Editing a minibinder against a CheW-like domain-containing protein from Palleronia

A phenylalanine on one of the target's helices sat among aliphatic side chains, with glutamates and lysines nearby. This site, on a CheW-like domain-containing protein from Palleronia (possibly one domain of it), faced a 94-residue minibinder. Every structure and every effect on binding described here came from computation, not experiment.

Target sequence: MSSFTGEYVVEVDEDGAIPLPPVWWLAAVAGDPAGDPGPNLIVVPIGPEEGEVLVTTLDRHILMVEKIRALPEGRPERAALEVFAFEKCSAVVVTPDGWLPPIPLIEEITGLRPGDLASLRGTGTGFRLRPA

Starting binder: MSGLELSPEERERLRRVAERELRKVEEELRERGIDDPEVRAEIEALRRAIEKIDSDDIGPVLLEVIHYLAVLRERLGGDSWESIQKFVVVFYLN

Co-folded model of the target and the binder:
Amino acid sequence: MSSFTGEYVVEVDEDGAIPLPPVWWLAAVAGDPAGDPGPNLIVVPIGPEEGEVLVTTLDRHILMVEKIRALPEGRPERAALEVFAFEKCSAVVVTPDGWLPPIPLIEEITGLRPGDLASLRGTGTGFRLRPA
Amino acid sequence: MSGLELSPEERERLRRVAERELRKVEEELRERGIDDPEVRAEIEALRRAIEKIDSDDIGPVLLEVIHYLAVLRERLGGDSWESIQKFVVVFYLN
Repeated sequence: MSSFTGEYVVEVDEDGAIPLPPVWWLAAVAGDPAGDPGPNLIVVPIGPEEGEVLVTTLDRHILMVEKIRALPEGRPERAALEVFAFEKCSAVVVTPDGWLPPIPLIEEITGLRPGDLASLRGTGTGFRLRPA
Repeated sequence: MSGLELSPEERERLRRVAERELRKVEEELRERGIDDPEVRAEIEALRRAIEKIDSDDIGPVLLEVIHYLAVLRERLGGDSWESIQKFVVVFYLN
């Protein structure tokens, strides 16, 4: 049940926030019964030339960091992966009423502005976000 | 402290990503008429690294793939690390 499935088109609100489908909102907050302060999603700039980001859970991002840290030390390629994971992704907290709040990374990559239509495409463990 | 481990499914996704990025680089080189011996050698080295994706020690292989893609992207005048996010996706889309 806690999967990001389906495809949706939603409108960016006047503050720049993006409404999540109710099922996805439940999936995003499922591991946080206290409703609390830590981030529950990570925005990953997977397709800057396509204007696309991947939004995934904190748990999945942590698994990716663990995989990077299992790579040989002292290699510039590993350092580039670390820069991407720690410096190019953004942490975000979905609001209690199911909105992805406005953050600079989303606007920078997608170009989405208040009133625009956004395409949300589920990948199972997260979703892809781009202009519709 | 064991090295990087990837499931067979993750390795297959890595292969597909690497092959797609190689095809993009080959197409751009063809469009620009670039075909010198150093570039051919780097293409061959990348192909050999991709063939090793099923090896027991995948960590060094992944870094080798990323290395040669970065080298080739730099020759094309692009951001050397432009391809790196494509490999990160392999780890997220389990």

The binder's third and fourth helices formed most of the starting interface. The third lay against target Leu71 and Glu77, and the fourth ran past target Phe84, Ile46 and Met64. Each variant was built on the baseline, the best design up to that point, and compared with it.

Variant 1. Met1Phe, placed in the baseline, seemed inconsequential for predicted binding. The binder's N-terminal methionine had made no steady contact, whereas the ring lay against target Met64, Lys67, Ile68 and Leu71. However, the pose shifted and binder Leu4 lost its contacts, including a backbone hydrogen bond, which may have cancelled the gain. The edit was not kept.

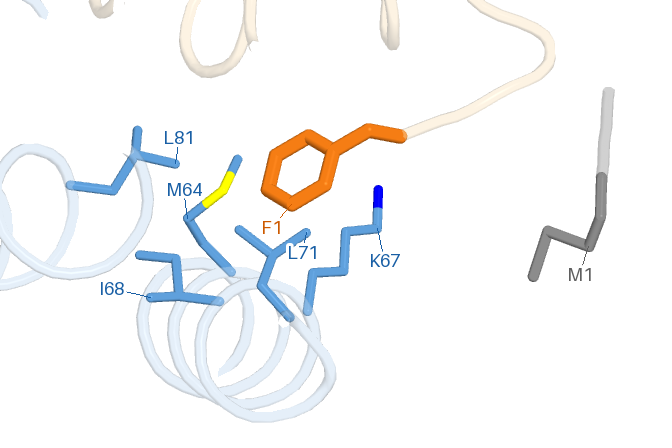
Met1Phe beside target Met64, Lys67, Ile68 and Leu71, with the old binder overlaid on the new pose (old side chain gray, new one orange, target residues blue). These views use one predicted model apiece and draw its polar contacts as dashes; a bond that most other predictions lack is treated as absent in the text.

Variant 2. Relative to the baseline, Gly59Leu with Val89Leu made a much poorer predicted binder. Gly59, in the third helix, had grazed target Leu71 and Pro72, and Val89, in the fourth, had rested on target Ile46. Either larger side chain might have crowded the interface, but no reliable pose emerged to show this.

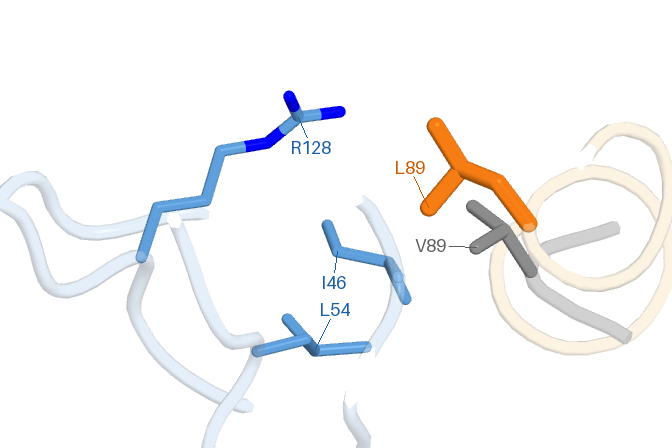
Val89Leu with target Ile46, Leu54 and Arg128.

Variant 3. After Val71Leu and Lys86Pro, the binder was predicted to bind tighter. The longer leucine in the third helix reached target Pro76, which valine had not, while proline in the fourth gave up a salt bridge to target Glu50. The pose shifted: binder Leu4 let go, and binder His67, Val88 and Val89 gained contacts with target Pro76, Leu81 and Phe84, respectively. Broader nonpolar packing may have outweighed the losses, though neither edit was tested alone. Both entered the baseline.

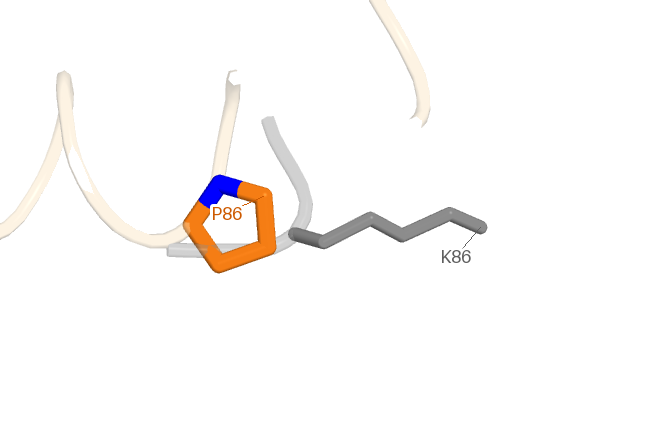
Lys86Pro, with the old binder overlaid on the new pose and no target residue near enough to draw.

Variant 4. Met1Phe, applied to this new baseline, yielded a looser binder in the prediction. Methionine now already touched target Met64 and Lys67, and phenylalanine added target Leu71. The contacts did not explain the decline.

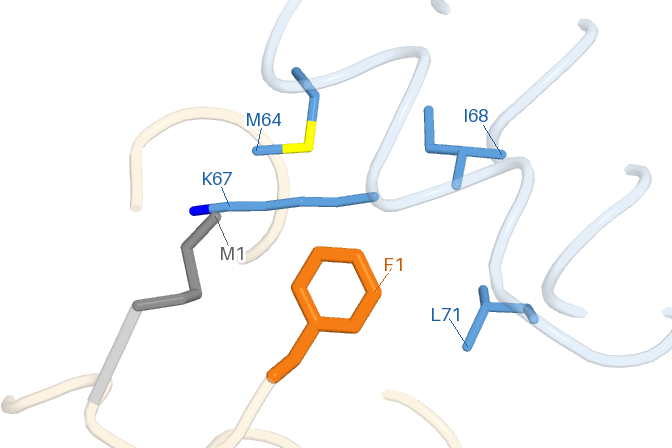
Met1Phe near target Met64, Lys67, Ile68 and Leu71, with the old binder overlaid on the new pose.

Variant 5. The variant combining Met1Phe, Glu82Arg and Phe91Trp showed essentially unchanged predicted binding. In the fourth helix, Trp91 kept its predecessor's contact with target Leu81 and spread onto target Met64, Lys67 and Ile68. Binder Phe1 lay on target Arg60 instead, and binder position 82 had no steady contact with either charge. The tryptophan may simply have taken over surface that the N-terminus had covered. The baseline stood.

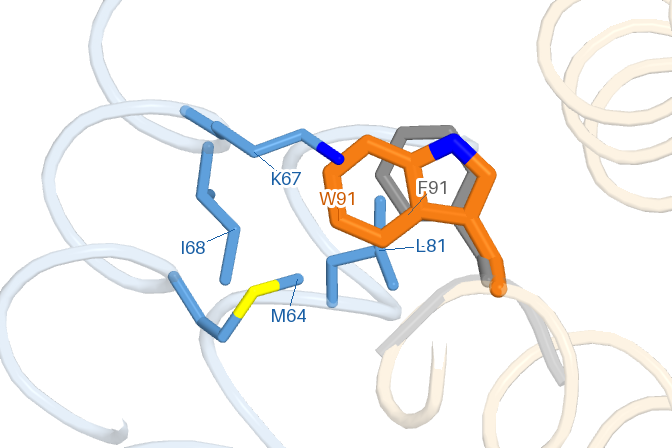
Phe91Trp with target Met64, Lys67, Ile68 and Leu81.

Variant 6. Met1Phe, Arg13Tyr and Gln85Ala together appeared favorable to predicted binding. Phe1 covered target Met64, Lys67, Ile68 and Leu71. In the fourth helix, glutamine had only brushed target Pro45 and Pro48, whereas Ala85 settled against target Ile46, Pro48 and Phe84, plausibly because a small nonpolar group suited that spot. Tyr13, in the first helix, lost the salt bridge to target Glu50, but binder Arg20 paired with target Glu49 and Glu50. No single edit could be credited, and all three were carried forward.

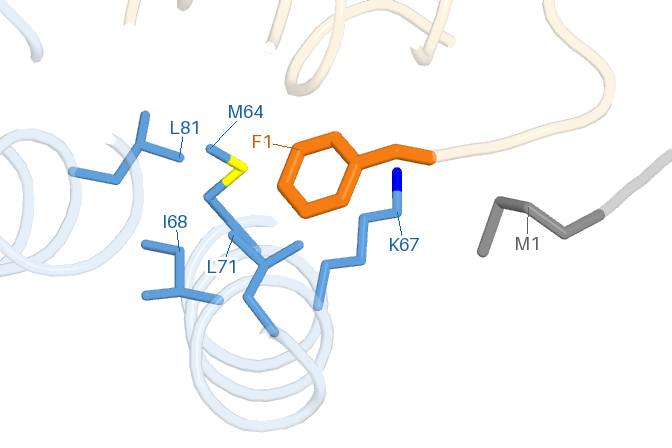
Met1Phe among target Met64, Lys67, Ile68, Leu71 and Leu81, with the old binder overlaid on the new pose.

Variant 7. Compared with the baseline, His67Tyr plus Tyr92Gln gave a far poorer predicted binder. Tyr67, in the third helix, still lay on target Pro76 and Glu77 but lacked histidine's hydrogen bond to the glutamate. In the fourth helix, Tyr92 had touched target Val44, Leu54, Thr56, His61 and Met64 and hydrogen-bonded to His61. Glutamine retained only Leu54. Losing both the ring's packing and the hydrogen bonds probably contributed.

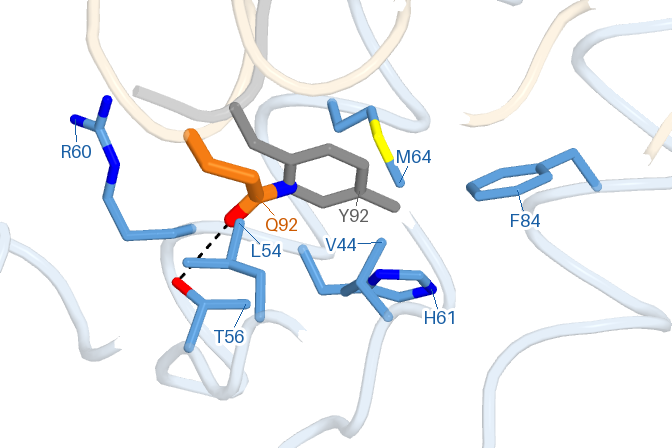
Tyr92Gln amid target Val44, Leu54, Thr56, His61 and Met64.

Variant 8. After His67Asn, Pro86Val and Phe91Glu, the binder was expected to bind much more loosely. Asn67 lost the contact with target Pro76 and the hydrogen bond to target Glu77. Val86, like proline, only skimmed target Ile46. Glu91 formed a salt bridge with target Lys67 but placed a charge against nonpolar target Met64, where it may have been costly to desolvate. The new ion pair did not rescue the combination.

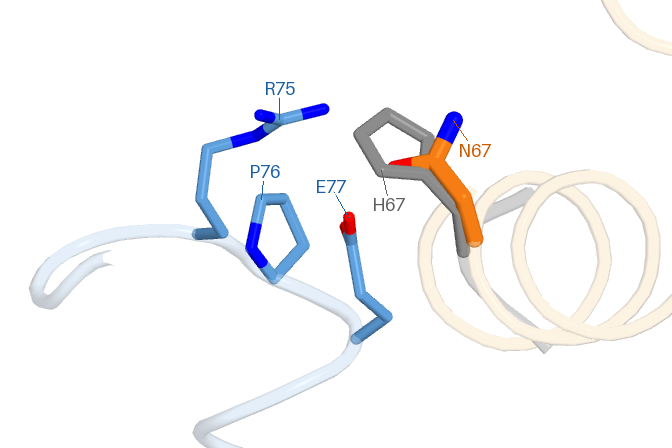
His67Asn beside target Arg75, Pro76 and Glu77.

Variant 9. Ile84Lys, applied to the fourth helix, yielded a weaker predicted binder. Both side chains touched target Ala80, but binder Trp81 lost target Pro48 and binder Tyr92 lost target Thr56. A charged residue probably sat poorly beside this nonpolar stretch of target helix.

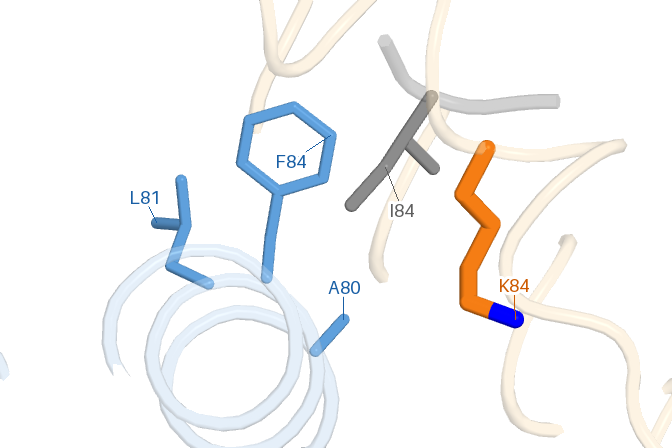
Ile84Lys near target Ala80, Leu81 and Phe84.

Variant 10. The Leu63Val, Ile66Asn and Val88Ser variant showed much poorer predicted binding. In the third helix, Val63 no longer reached target Leu71, and Asn66 only grazed target Glu77, against which isoleucine had packed. In the fourth, Ser88 kept target Phe84 but lost Leu81. Each edit removed nonpolar surface, a likely shared cause.

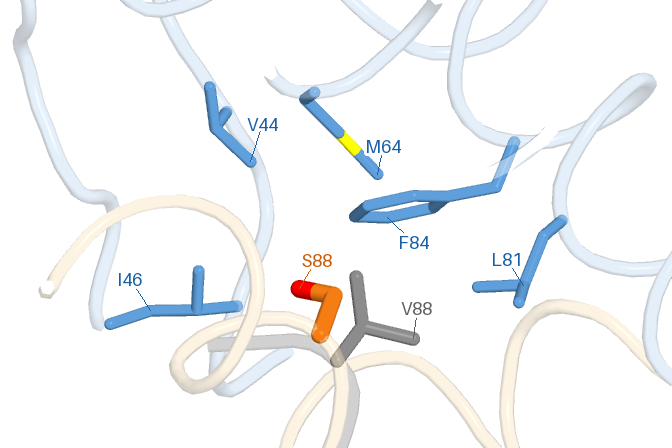
Val88Ser with target Ile46, Met64, Leu81 and Phe84.

Variant 11. Glu21Phe, in the first helix, seemed unfavorable to predicted binding. It removed a negative charge close to target Glu49, which might have been expected to help, and the ring found no steady partner. The contacts left this result unexplained.

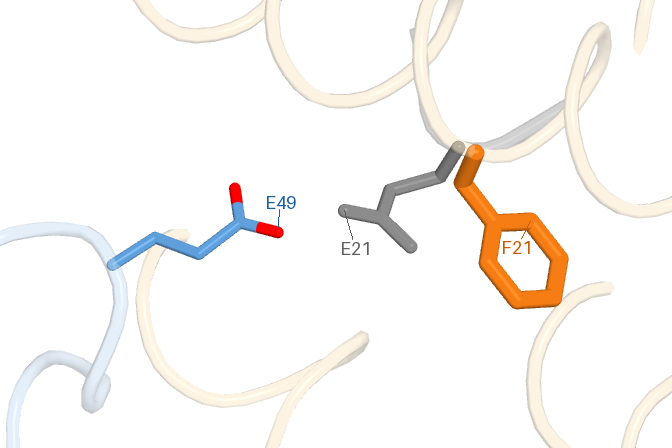
Glu21Phe near target Glu49.

Variant 12. Relative to the baseline, Ala85Gly made a roughly equivalent binder in the model. Alanine had nestled against target Ile46, Pro48 and Phe84, while glycine made only glancing contact with target Pro45, Ile46 and Phe84. The methyl group was apparently dispensable, perhaps because binder Ile84 now reached target Phe84. Alanine stayed.

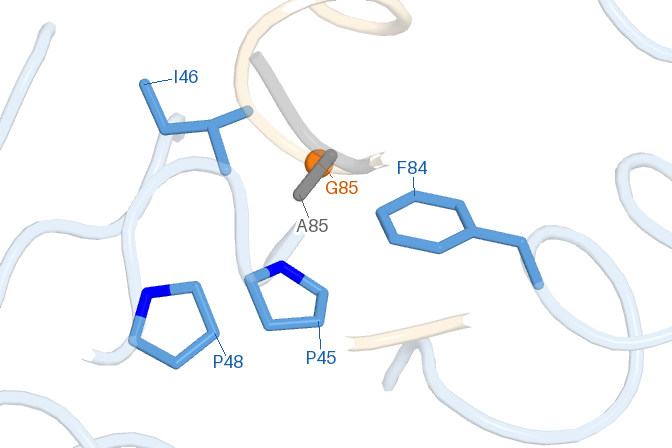
Ala85Gly with target Pro45, Ile46, Pro48 and Phe84.

Variant 13. After Val89Ala, the binder was predicted to bind tighter. Alanine touched target Ile46 as valine had, and binder Tyr92 lost target Thr56, so the contacts offered no clear reason. A smaller side chain may have seated more easily, and alanine favors a helix more than branched valine does. The edit joined the baseline.

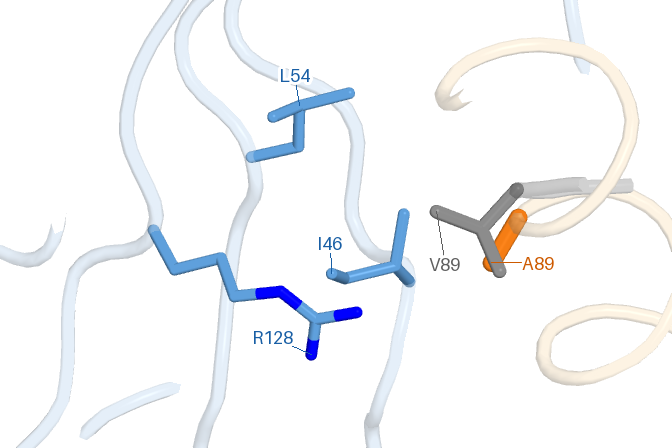
Val89Ala with target Ile46, Leu54 and Arg128.

Variant 14. Phe1Tyr and Tyr92Trp, applied together, yielded a far looser predicted binder. Tyr1 kept target Lys67 and Leu71 but lost Met64 and Ile68. Trp92 retained tyrosine's contacts and hydrogen bonds and added target Phe84 and Ala85. A hydroxyl on a nonpolar patch or an oversized ring could have been responsible, but the paired edits left this open.

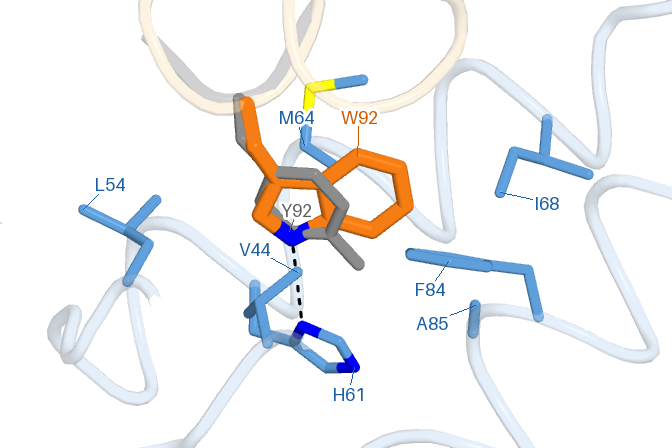
Tyr92Trp among target Val44, Leu54, His61, Met64, Phe84 and Ala85.

Variant 15. The variant with Lys24Asn, Leu71Phe and Phe91Leu showed much weaker predicted binding. Asn24, in the first helix, gave up a salt bridge to target Glu49, and Phe71 lost leucine's contact with target Pro76. Leu91 still touched target Met64. The lost contacts, along with that between binder Ala85 and target Pro48, may together have accounted for the drop.

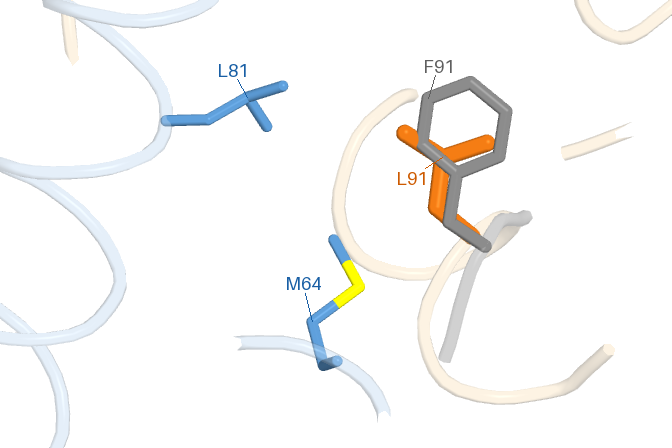
Phe91Leu beside target Met64 and Leu81.

Variant 16. His67Leu, Ala85Gly and Val88Phe appeared strongly unfavorable to predicted binding, and no pose could be trusted. Glycine had been tolerated alone in an earlier baseline, which pointed to the other edits. Leucine could not replace histidine's hydrogen bond to target Glu77, and phenylalanine may have been too bulky for valine's place against target Leu81 and Phe84.

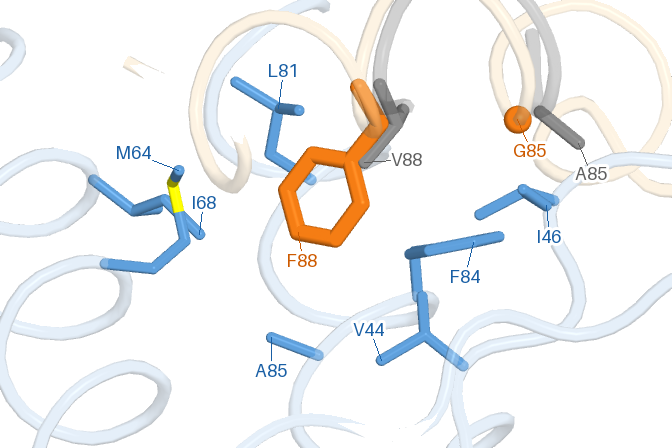
Val88Phe and Ala85Gly with target Ile46, Met64, Leu81 and Phe84.

Variant 17. Relative to the baseline, Leu63Tyr, Ile66Tyr and Trp81Asp made a far poorer predicted binder. Leu63 and Ile66 had rested on target Leu71 and Glu77, and Trp81, in the fourth helix, had spanned target Pro45, Pro48, Phe84 and Lys88. Aspartate could hardly cover that surface and the tyrosines may have crowded theirs, but without a dependable pose this remained conjecture.

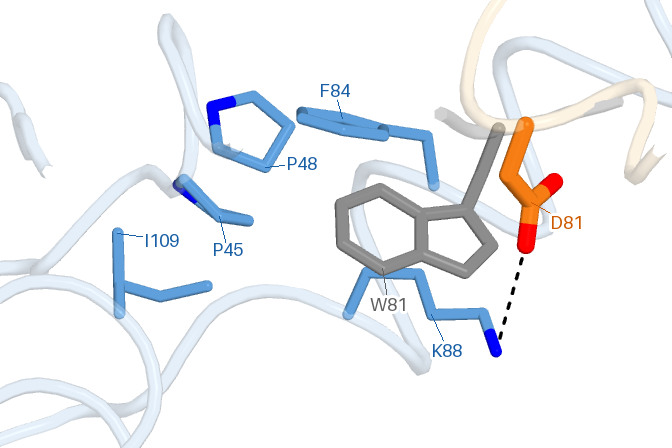
Trp81Asp near target Pro45, Pro48, Phe84, Lys88 and Ile109.

The best design overall was variant 13, which carried Met1Phe, Arg13Tyr, Val71Leu, Gln85Ala, Lys86Pro and Val89Ala. It was predicted to bind far better than the starting design, through a confidently modelled interface.

Final binder: FSGLELSPEEREYLRRVAERELRKVEEELRERGIDDPEVRAEIEALRRAIEKIDSDDIGPVLLEVIHYLALLRERLGGDSWESIAPFVAVFYLN

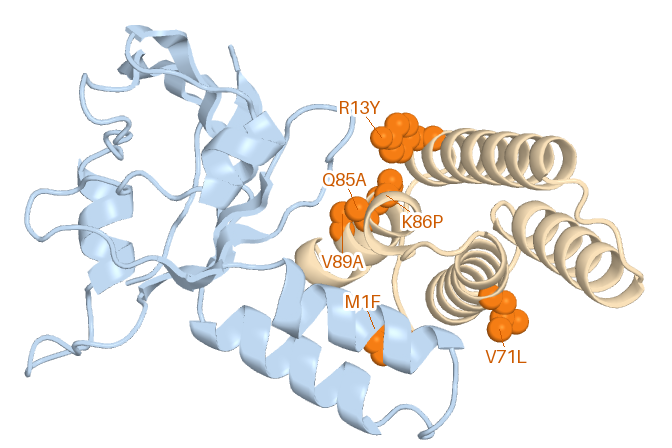
The final complex, with the target pale blue, the binder pale orange and side chains that differ from the start as orange spheres.

The predictions favored a nonpolar fourth helix with carefully sized side chains. Small residues at binder positions 85 and 89 faced target Ile46, while binder Ile84 and Val88 met target Ala80, Leu81 and Phe84. Aromatic residues flanked them: binder Trp81 over target Pro45, Pro48 and Phe84, binder Phe91 on target Met64, and binder Tyr92 among target Val44, Leu54 and Met64, hydrogen-bonded to target His61.

On the third helix, the favored designs had aliphatic residues at binder positions 63, 66 and 71, with binder His67 touching target Pro76 and hydrogen-bonding to target Glu77. At the rim, binder Lys24 and Asp79 paired with target Glu49 and Lys88, and the value of binder Phe1 depended on the edits around it. Much of this evidence came from combined edits, so it was firmer for patterns than for single positions. The predictions argued against charged or polar residues in the nonpolar center, extra bulk at binder positions 88 and 89, and replacing binder His67 or Tyr92, even when the replacement made more contacts.